Scientist: What surface does this nanobody cover on its target, a polymerase beta nucleotidyltransferase domain-containing protein? Here are the sequences.

Target: MCYTINEIKEKTVPIAREYGVKRMSLFGSYARGNANKESDVDIYIEKGKLKSLIRYYCFVSELEKALDCHVDVVTTGIEDKEFLDTIQSEGVLLYEEQGYGFRE

Starting nanobody: QVQLQESGGGLVQPGGSLRLSCAASGFTLDTQSMRWYRQAPGEEREFVAFIRILTGRTNYADSVKGRFTISRDNGKNTLYLQMNSLKPEDTAVYFCVAGFIFEPDSWGQGTQVTVSS

Modelled complex:
Amino acid sequence: MCYTINEIKEKTVPIAREYGVKRMSLFGSYARGNANKESDVDIYIEKGKLKSLIRYYCFVSELEKALDCHVDVVTTGIEDKEFLDTIQSEGVLLYEEQGYGFRE
Amino acid sequence: QVQLQESGGGLVQPGGSLRLSCAASGFTLDTQSMRWYRQAPGEEREFVAFIRILTGRTNYADSVKGRFTISRDNGKNTLYLQMNSLKPEDTAVYFCVAGFIFEPDSWGQGTQVTVSS
């Protein structure tokens, strides 16, 4: 295993916060616990304040730099039943933006 | 902006093969994925196969694994679906779909595949 989930969280959460991502989850082999040194880190995001292609690819580049490996980022707008089922069944929440003071 | 045109559908006997093509134009860095979906009369659209543009990773519905192969030709912006060992249950209209980071999906008009003895 290249990284633990906690190591991934420590390296990636500051980047998600900086780019204004609403929600970020780990899926794939790292989330299942069977990753190897050649595994991609598979990340699902809800984009939040990520509004431009330039910022989106800067975000991906920062994740890859922080993890020193390939990162496959999937976002809303993909209609792929098997990916959606995978995210629902195995996703591990890494980051979610905090709400403002209007919550119950 | 992305225009998608499917071709290669037709009538084939069980056990036969077909290769679907999807000619695509207008791809940008916003294009995240290409997919095949299918819809039989009176049924919901069903996922068939997926390919990520950036990584080339593929994924398949359980019902088609081992029989269907999604691929693309980067030089011609063409998506393919090779369908082998076809069954009557594969009869459907097959749609090419482009997925984007910031835009709604784009769908082709579909090509009919009929598997019948």

Colleague: It covers a target helix bearing Leu53, Tyr56 and Tyr57, an acidic patch of Asp40, Asp42 and Asp72, and the loop around Ile78. Numbering runs sequentially along each chain, without an antibody scheme. All the structures and effects here come from computation, so real binding may differ.

Scientist: Does the binder mutant with Leu29→Val and Arg52→Pro enhance binding?

Colleague: No, it is predicted to reduce binding, and it has no reliable pose. In the starting design, Leu29 in CDR1 hydrogen-bonds through its backbone to target Tyr57, while Arg52 in CDR2 forms a salt bridge with target Asp72 and a hydrogen bond to the Val73 backbone. Proline's uncharged ring can replace neither arginine contact, a plausible cause of the loss. We keep the starting design.

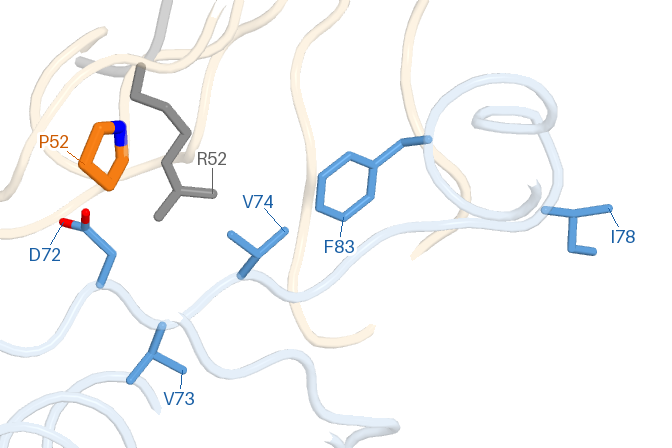
Arg52→Pro near target Asp72 and Val73, with the old side chain gray, the new one orange and target residues blue. Each close-up shows one of several predicted models, with close polar atoms joined by dashes; the text goes by what most predictions agree on, which may be fewer bonds.

Scientist: How is the thermodynamic favourability of binding affected by Gly99→Glu and Asp105→Pro in CDR3?

Colleague: It is predicted to stay about the same, so neither is kept. Proline removes a negative charge near target Glu79. Glu99 adds a hydrogen bond to target Thr76, but brings a negative charge near Asp80, perhaps trading one repulsion for another.

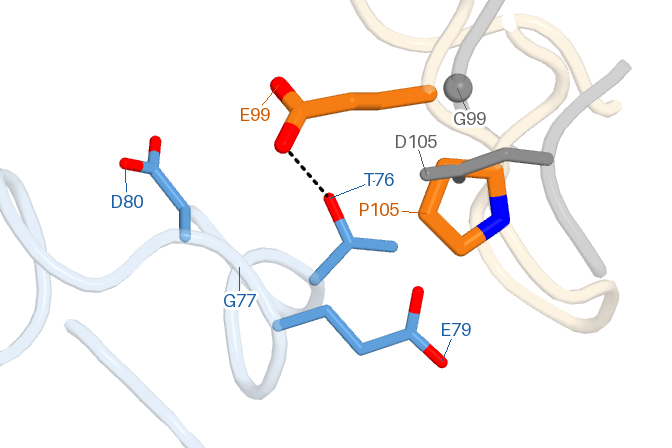
Gly99→Glu and Asp105→Pro beside target Thr76, Glu79 and Asp80.

Scientist: Predict the outcome of Asp30→Asn and Ser33→Ile in CDR1 on complex formation.

Colleague: It is predicted to be favoured, making this the best design so far. Asn30 rests against target Leu53 as aspartate did, while position 33 goes from grazing target Ile78 to having no consistent contact. A neutral amide may suit a hydrophobic neighbour better, but the contacts don't explain the gain.

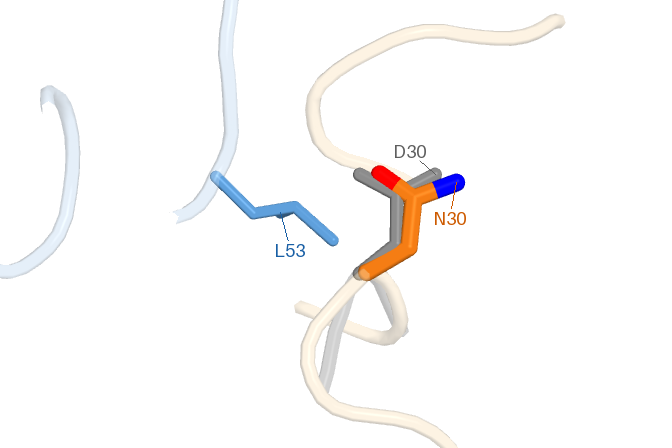
Asp30→Asn next to target Leu53.

Scientist: With Asn30→Leu and Thr31→Pro, does it bind more tightly than the best design so far?

Colleague: No, far less tightly by prediction, so both are dropped. Asn30 lay against target Leu53, and Thr31 had no lasting contact. Leucine should suit that neighbour and proline may distort CDR1, but the mutant cannot be placed well enough to tell.

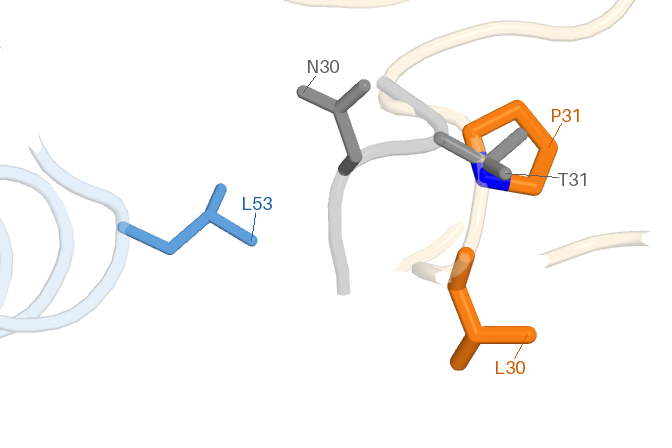
Asn30→Leu and Thr31→Pro near target Leu53, with the mutant laid onto the earlier design's pose.

Scientist: Do Thr55→Asp in CDR2 and Ile101→Val in CDR3 enhance binding?

Colleague: No, predicted binding falls sharply, no dependable pose remains, and neither is kept. Thr55 brushed target His70 and Asp72, where another carboxylate could be repelled. Ile101 lay against target Tyr56 and Tyr57, its backbone hydrogen-bonded to Lys47, and the shorter valine may fill that space less well.

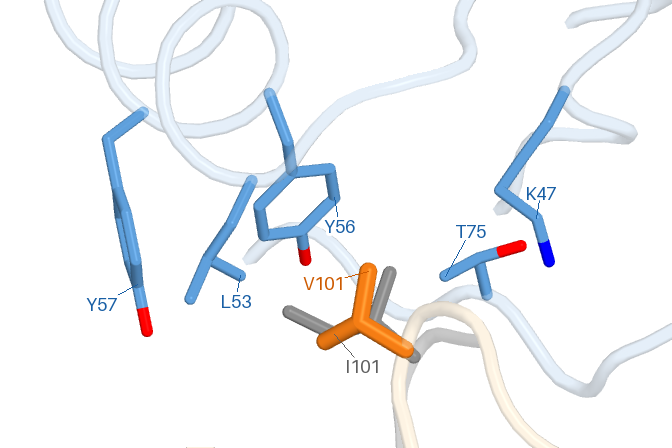
Ile101→Val among target Lys47, Leu53, Tyr56 and Tyr57.

Scientist: What do Leu54→Arg in CDR2 and Gly99→Val do to the favourability of binding?

Colleague: It goes up in the prediction, and both join the best design so far. Leu54 leaned on target Tyr57, whereas arginine forms a salt bridge with Glu64 and a hydrogen bond to the Val71 backbone. Val99 only skims target Thr76. The pose shifts, with binder Arg52 gaining a salt bridge to Asp42 and Thr55 settling against Asp72. A long, positive side chain suits this acidic surface, though valine may contribute too.

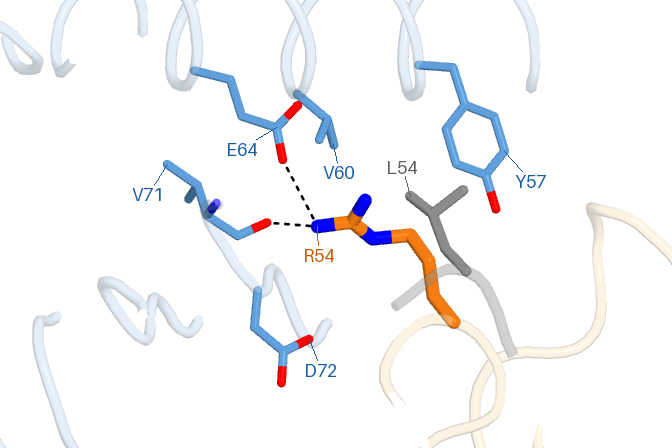
Leu54→Arg with target Tyr57, Glu64 and Val71.

Scientist: What do you predict for complex formation with Arg54→His, Arg57→Asn and Phe102→Ala?

Colleague: It is predicted to be strongly disfavoured, with no credible pose, so all are discarded. The CDR2 arginines paired with target Glu64 and Asp42, and their replacements are shorter and largely neutral. Phe102 in CDR3 nestled among target Lys47, Leu50, Lys51, Ser52, Leu53 and Tyr56, a space alanine can hardly fill. Any of these losses could matter.

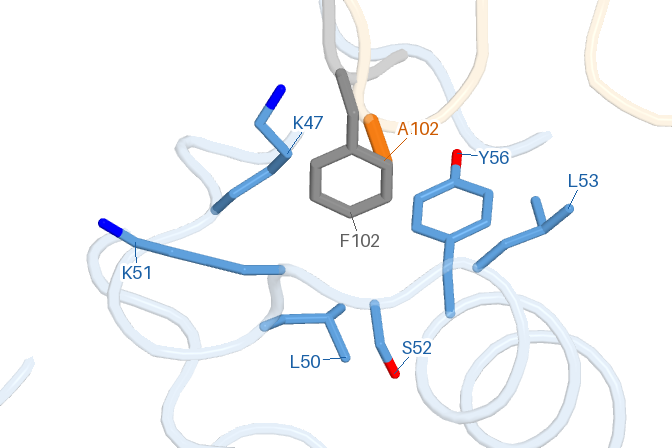
Phe102→Ala beside target Lys47, Leu50, Leu53 and Tyr56.

Scientist: Does the mutant with Asn30→Ala and Arg52→Lys bind more tightly than the best design so far?

Colleague: No, it is expected to bind less tightly, and neither is kept. Alanine still touches target Leu53. Lysine retains the salt bridge to target Asp72, but loses the one to Asp42 and the packing against target Phe27. That suggests charge alone is insufficient: arginine's broad, flat tip can engage neighbouring carboxylates together.

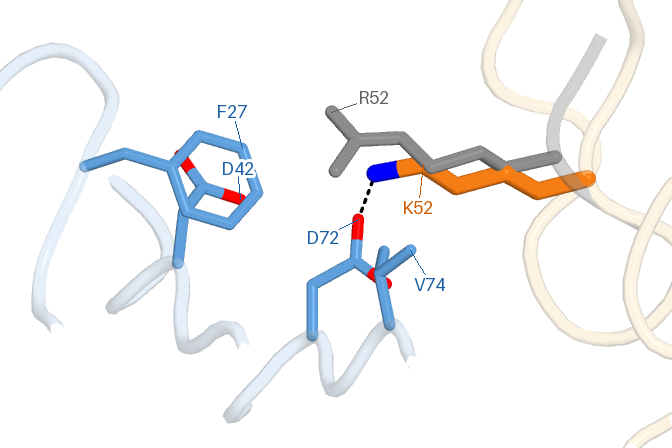
Arg52→Lys near target Phe27, Asp42 and Asp72.

Scientist: Is binding enhanced by Arg54→Leu, Phe100→Val and Ile101→Tyr?

Colleague: No, modelled binding is much weaker and the pose is unresolved, so we drop them. Leucine cannot make Arg54's salt bridge to target Glu64. Phe100 only brushed target Thr75, but Ile101 fitted among Leu53, Tyr56, Tyr57 and Thr75, where tyrosine may be too bulky.

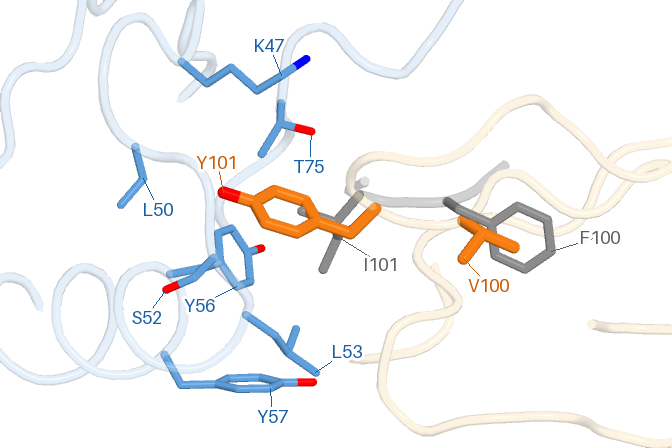
Ile101→Tyr and Phe100→Val near target Leu53, Tyr56, Tyr57 and Thr75.

Scientist: How does the favourability of binding respond to Thr55→Ser and Phe102→Tyr?

Colleague: It is predicted to rise, and this becomes the best design so far. Serine preserves threonine's hydrogen bond and packing with target Asp72. Tyrosine keeps the ring's contacts and adds a hydrogen bond to the target's Leu50 backbone, an appealing explanation, although the substitutions aren't separated. Elsewhere, binder Gln32 gains a hydrogen bond to the Thr76 backbone, Ile33 meets Ile78, Phe47 moves from Glu82 to Asp80, and Arg52 loses its packing against Asp72.

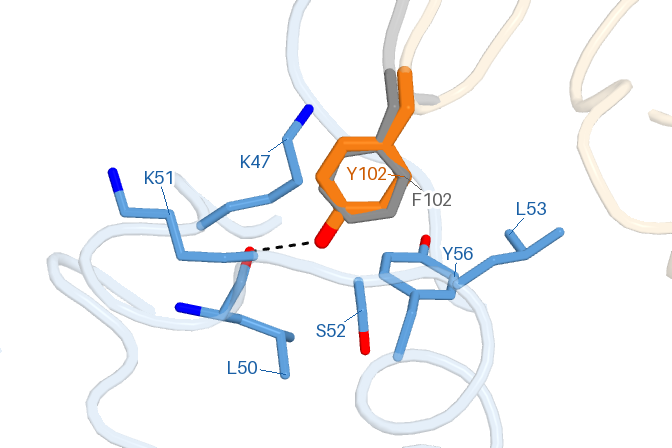
Phe102→Tyr among target Lys47, Leu50, Lys51, Ser52, Leu53 and Tyr56.

Scientist: Predict the effect of Arg57→Phe and Tyr102→Lys on complex formation.

Colleague: It is heavily disfavoured in the prediction, with no trustworthy pose, and neither stays. Phenylalanine cannot form Arg57's salt bridge to target Asp42. Lysine replaces a well-packed ring with a flexible positive chain, which target Lys47 and Lys51 may repel.

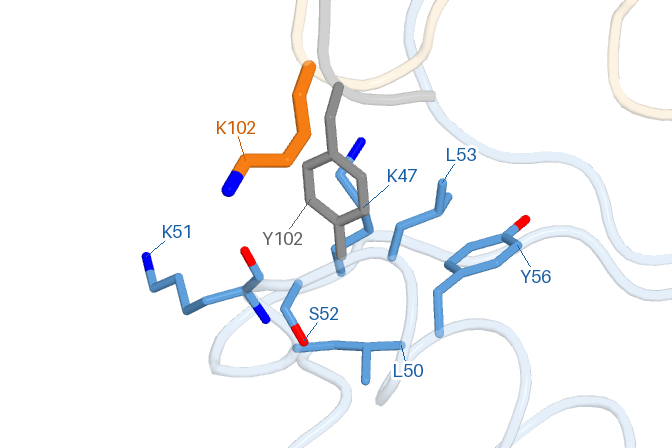
Tyr102→Lys near target Lys47, Leu50 and Lys51, with the mutant laid onto the earlier design's pose.

Scientist: Do Leu29→Asn, Ser55→His and Ile101→Asn make it bind more tightly than the best design so far?

Colleague: No, predicted binding is far weaker and the binder has no clear placement, so all are set aside. Leu29 and Ile101 both lay against target Tyr57, with Ile101 also on Tyr56, and polar asparagine is probably a poor substitute against those rings. Histidine may also crowd target Asp72, where Ser55 made its hydrogen bond.

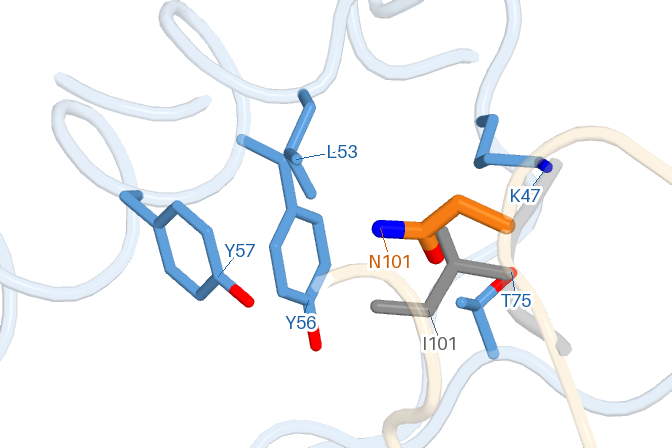
Ile101→Asn near target Lys47, Tyr56 and Tyr57.

Scientist: Does the mutant with Thr31→Ile, Phe100→Leu and Glu103→Gly enhance binding?

Colleague: Yes, it is predicted to, and all three enter the best design so far. Ile31 just reaches target Tyr57, position 100 gives up a faint touch on Thr76, and position 103 has no stable contact either way. Binder Phe27 now meets target Leu53, and Tyr102 gains a hydrogen bond to the Ser52 backbone. Meanwhile binder Leu29 and Asn30 lose their packing, and Gln32 its bond to Thr76. The effect may be indirect, through loop shape or reduced negative charge.

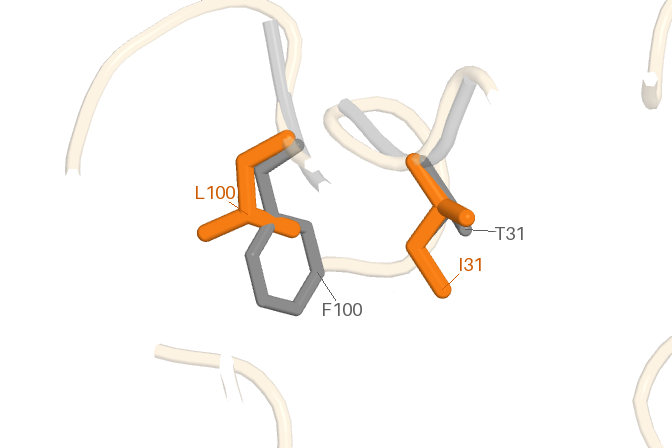
Phe100→Leu and Thr31→Ile, with no target residue close enough to be drawn.

Scientist: How is the thermodynamic favourability affected by Ile33→Val and Asp105→Thr?

Colleague: It is essentially unaffected in the prediction, so neither is adopted. Valine packs against target Ile78 as isoleucine did, now joined by binder Gln32 and Val99. Threonine still grazes target Gly77 but no longer Glu79. Both positions seem to have some latitude.

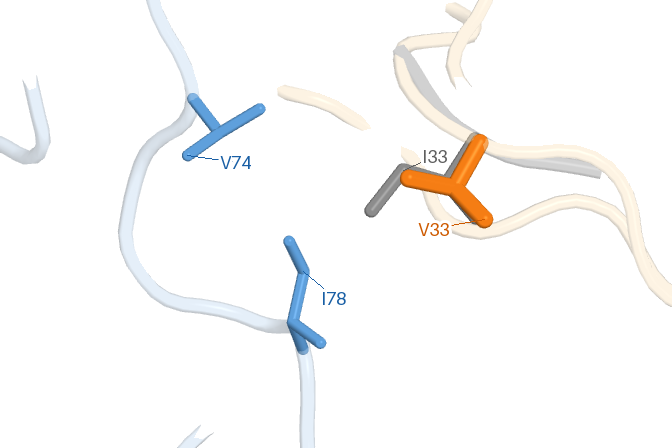
Ile33→Val beside target Val74 and Ile78.

Scientist: What outcome do you predict for complex formation with Arg35→Tyr and Arg57→Leu?

Colleague: It is predicted to be disfavoured, and both are dropped. Arg35 in CDR1 lightly touched target Ile78, Glu79 and Asp80, while tyrosine lies against Asp80. Leu57 merely brushes target Asp42, losing the salt bridge. Binder Gln32 and Val99 gain contacts with Thr76 and Ile78, but these apparently cannot offset removing positive charge from an acidic face.

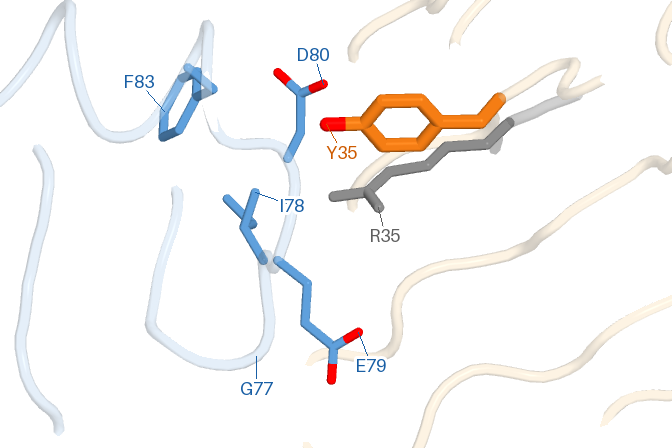
Arg35→Tyr near target Ile78, Glu79 and Asp80.

Scientist: With Arg54→Ser, Ile101→Thr and Asp105→Tyr, is binding tighter than in the best design so far?

Colleague: No, it is expected to be much weaker, with no settled pose, so none is retained. Serine lacks the reach and charge for Arg54's salt bridge to target Glu64. Threonine offers less hydrophobic surface than Ile101 did to target Leu53, Tyr56 and Tyr57. Asp105 was only peripheral, though a bulky tyrosine there could also interfere.

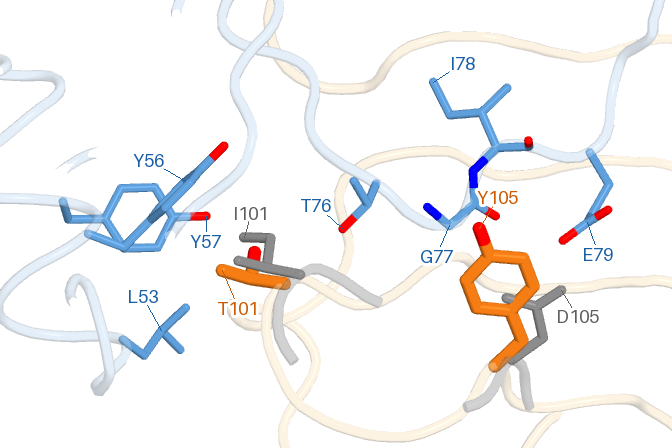
Ile101→Thr and Asp105→Tyr near target Tyr56, Tyr57 and Glu79, with the mutant laid onto the earlier design's pose.

Scientist: Do Leu29→Met and Arg54→Ile enhance binding?

Colleague: No, they reduce predicted binding and are not kept. Methionine preserves the backbone hydrogen bond to target Tyr57 and adds packing there, and binder Asn30 regains Leu53. Ile54 rests on target Val60, but the Glu64 salt bridge and the hydrogen bonds with His70 and Val71 disappear. The added packing seems a poor exchange for those polar contacts.

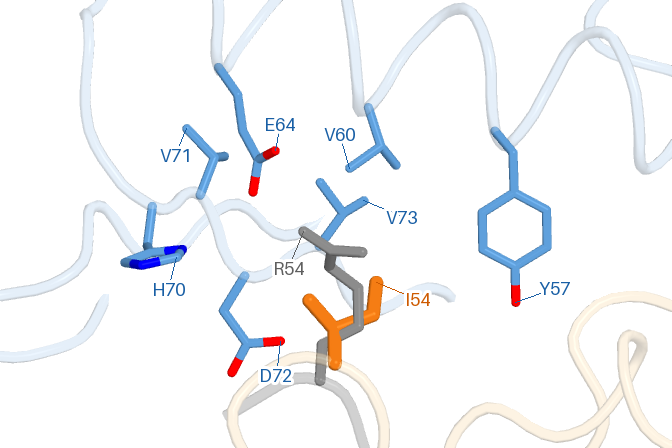
Arg54→Ile near target Val60, Glu64, His70 and Val71.

Scientist: What happens to the favourability of binding with Arg35→Asn, Arg52→Ser and Arg54→His?

Colleague: It drops steeply in the prediction, so all are rejected. The binder takes a different pose, where Ser52 hydrogen-bonds to target Glu18, His54 grazes that residue, and Asn35 skims target Ile54 and Cys58. The salt bridges that Arg52 and Arg54 made to Asp42, Asp72 and Glu64 are gone, suggesting they helped orient the binder.

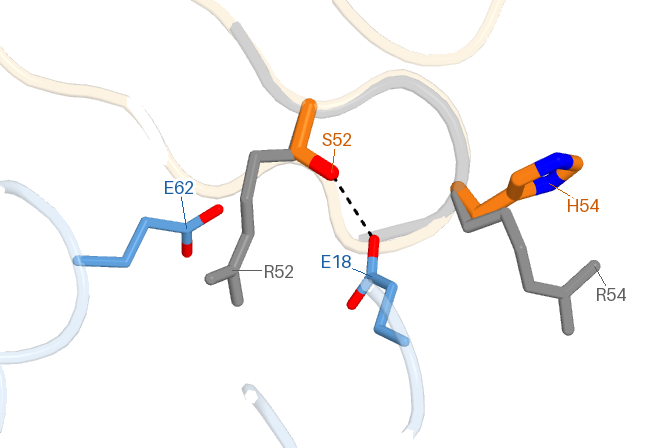
Arg52→Ser and Arg54→His near target Glu18 and Glu62, with the old binder laid onto the new pose.

Scientist: Which design is best overall?

Colleague: The one carrying Asp30→Asn, Thr31→Ile, Ser33→Ile, Leu54→Arg, Thr55→Ser, Gly99→Val, Phe100→Leu, Phe102→Tyr and Glu103→Gly. Its predicted binding is far better than the starting design's, and its interface is modelled with confidence.

Final nanobody: QVQLQESGGGLVQPGGSLRLSCAASGFTLNIQIMRWYRQAPGEEREFVAFIRIRSGRTNYADSVKGRFTISRDNGKNTLYLQMNSLKPEDTAVYFCVAVLIYGPDSWGQGTQVTVSS

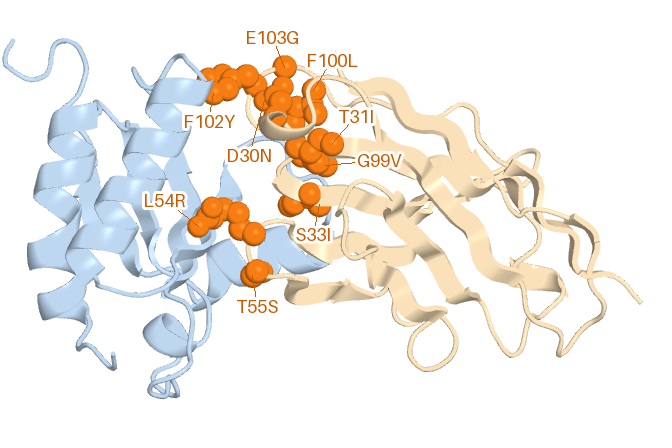
The whole final complex, with the target pale blue, the binder pale orange and side chains that differ from the start as orange spheres.

Scientist: So what does this target want from a binder?

Colleague: Every mutant combines substitutions, so individual roles are inferred. The predictions favour CDR2 arginines facing the target's acids: Arg52 for Asp42 and Asp72, Arg54 for Glu64, and Arg57 for Asp42, with a small hydroxyl side chain at 55 for Asp72. In CDR3 they favour isoleucine at 101 against target Leu53, Tyr56 and Tyr57, and an aromatic ring at 102, preferably tyrosine, whose hydroxyl can bond to the nearby target backbone. Around this core, binder Phe27, Ile33 and Phe50 cover target Leu53, Ile78 and Phe83 respectively, while Leu29 and Gln32 add hydrogen bonds.

The predictions argue against replacing those arginines, even with lysine at 52, against changing the size or polarity of Ile101, and against losing the ring at 102. Acidic side chains facing the target's carboxylates also look best avoided.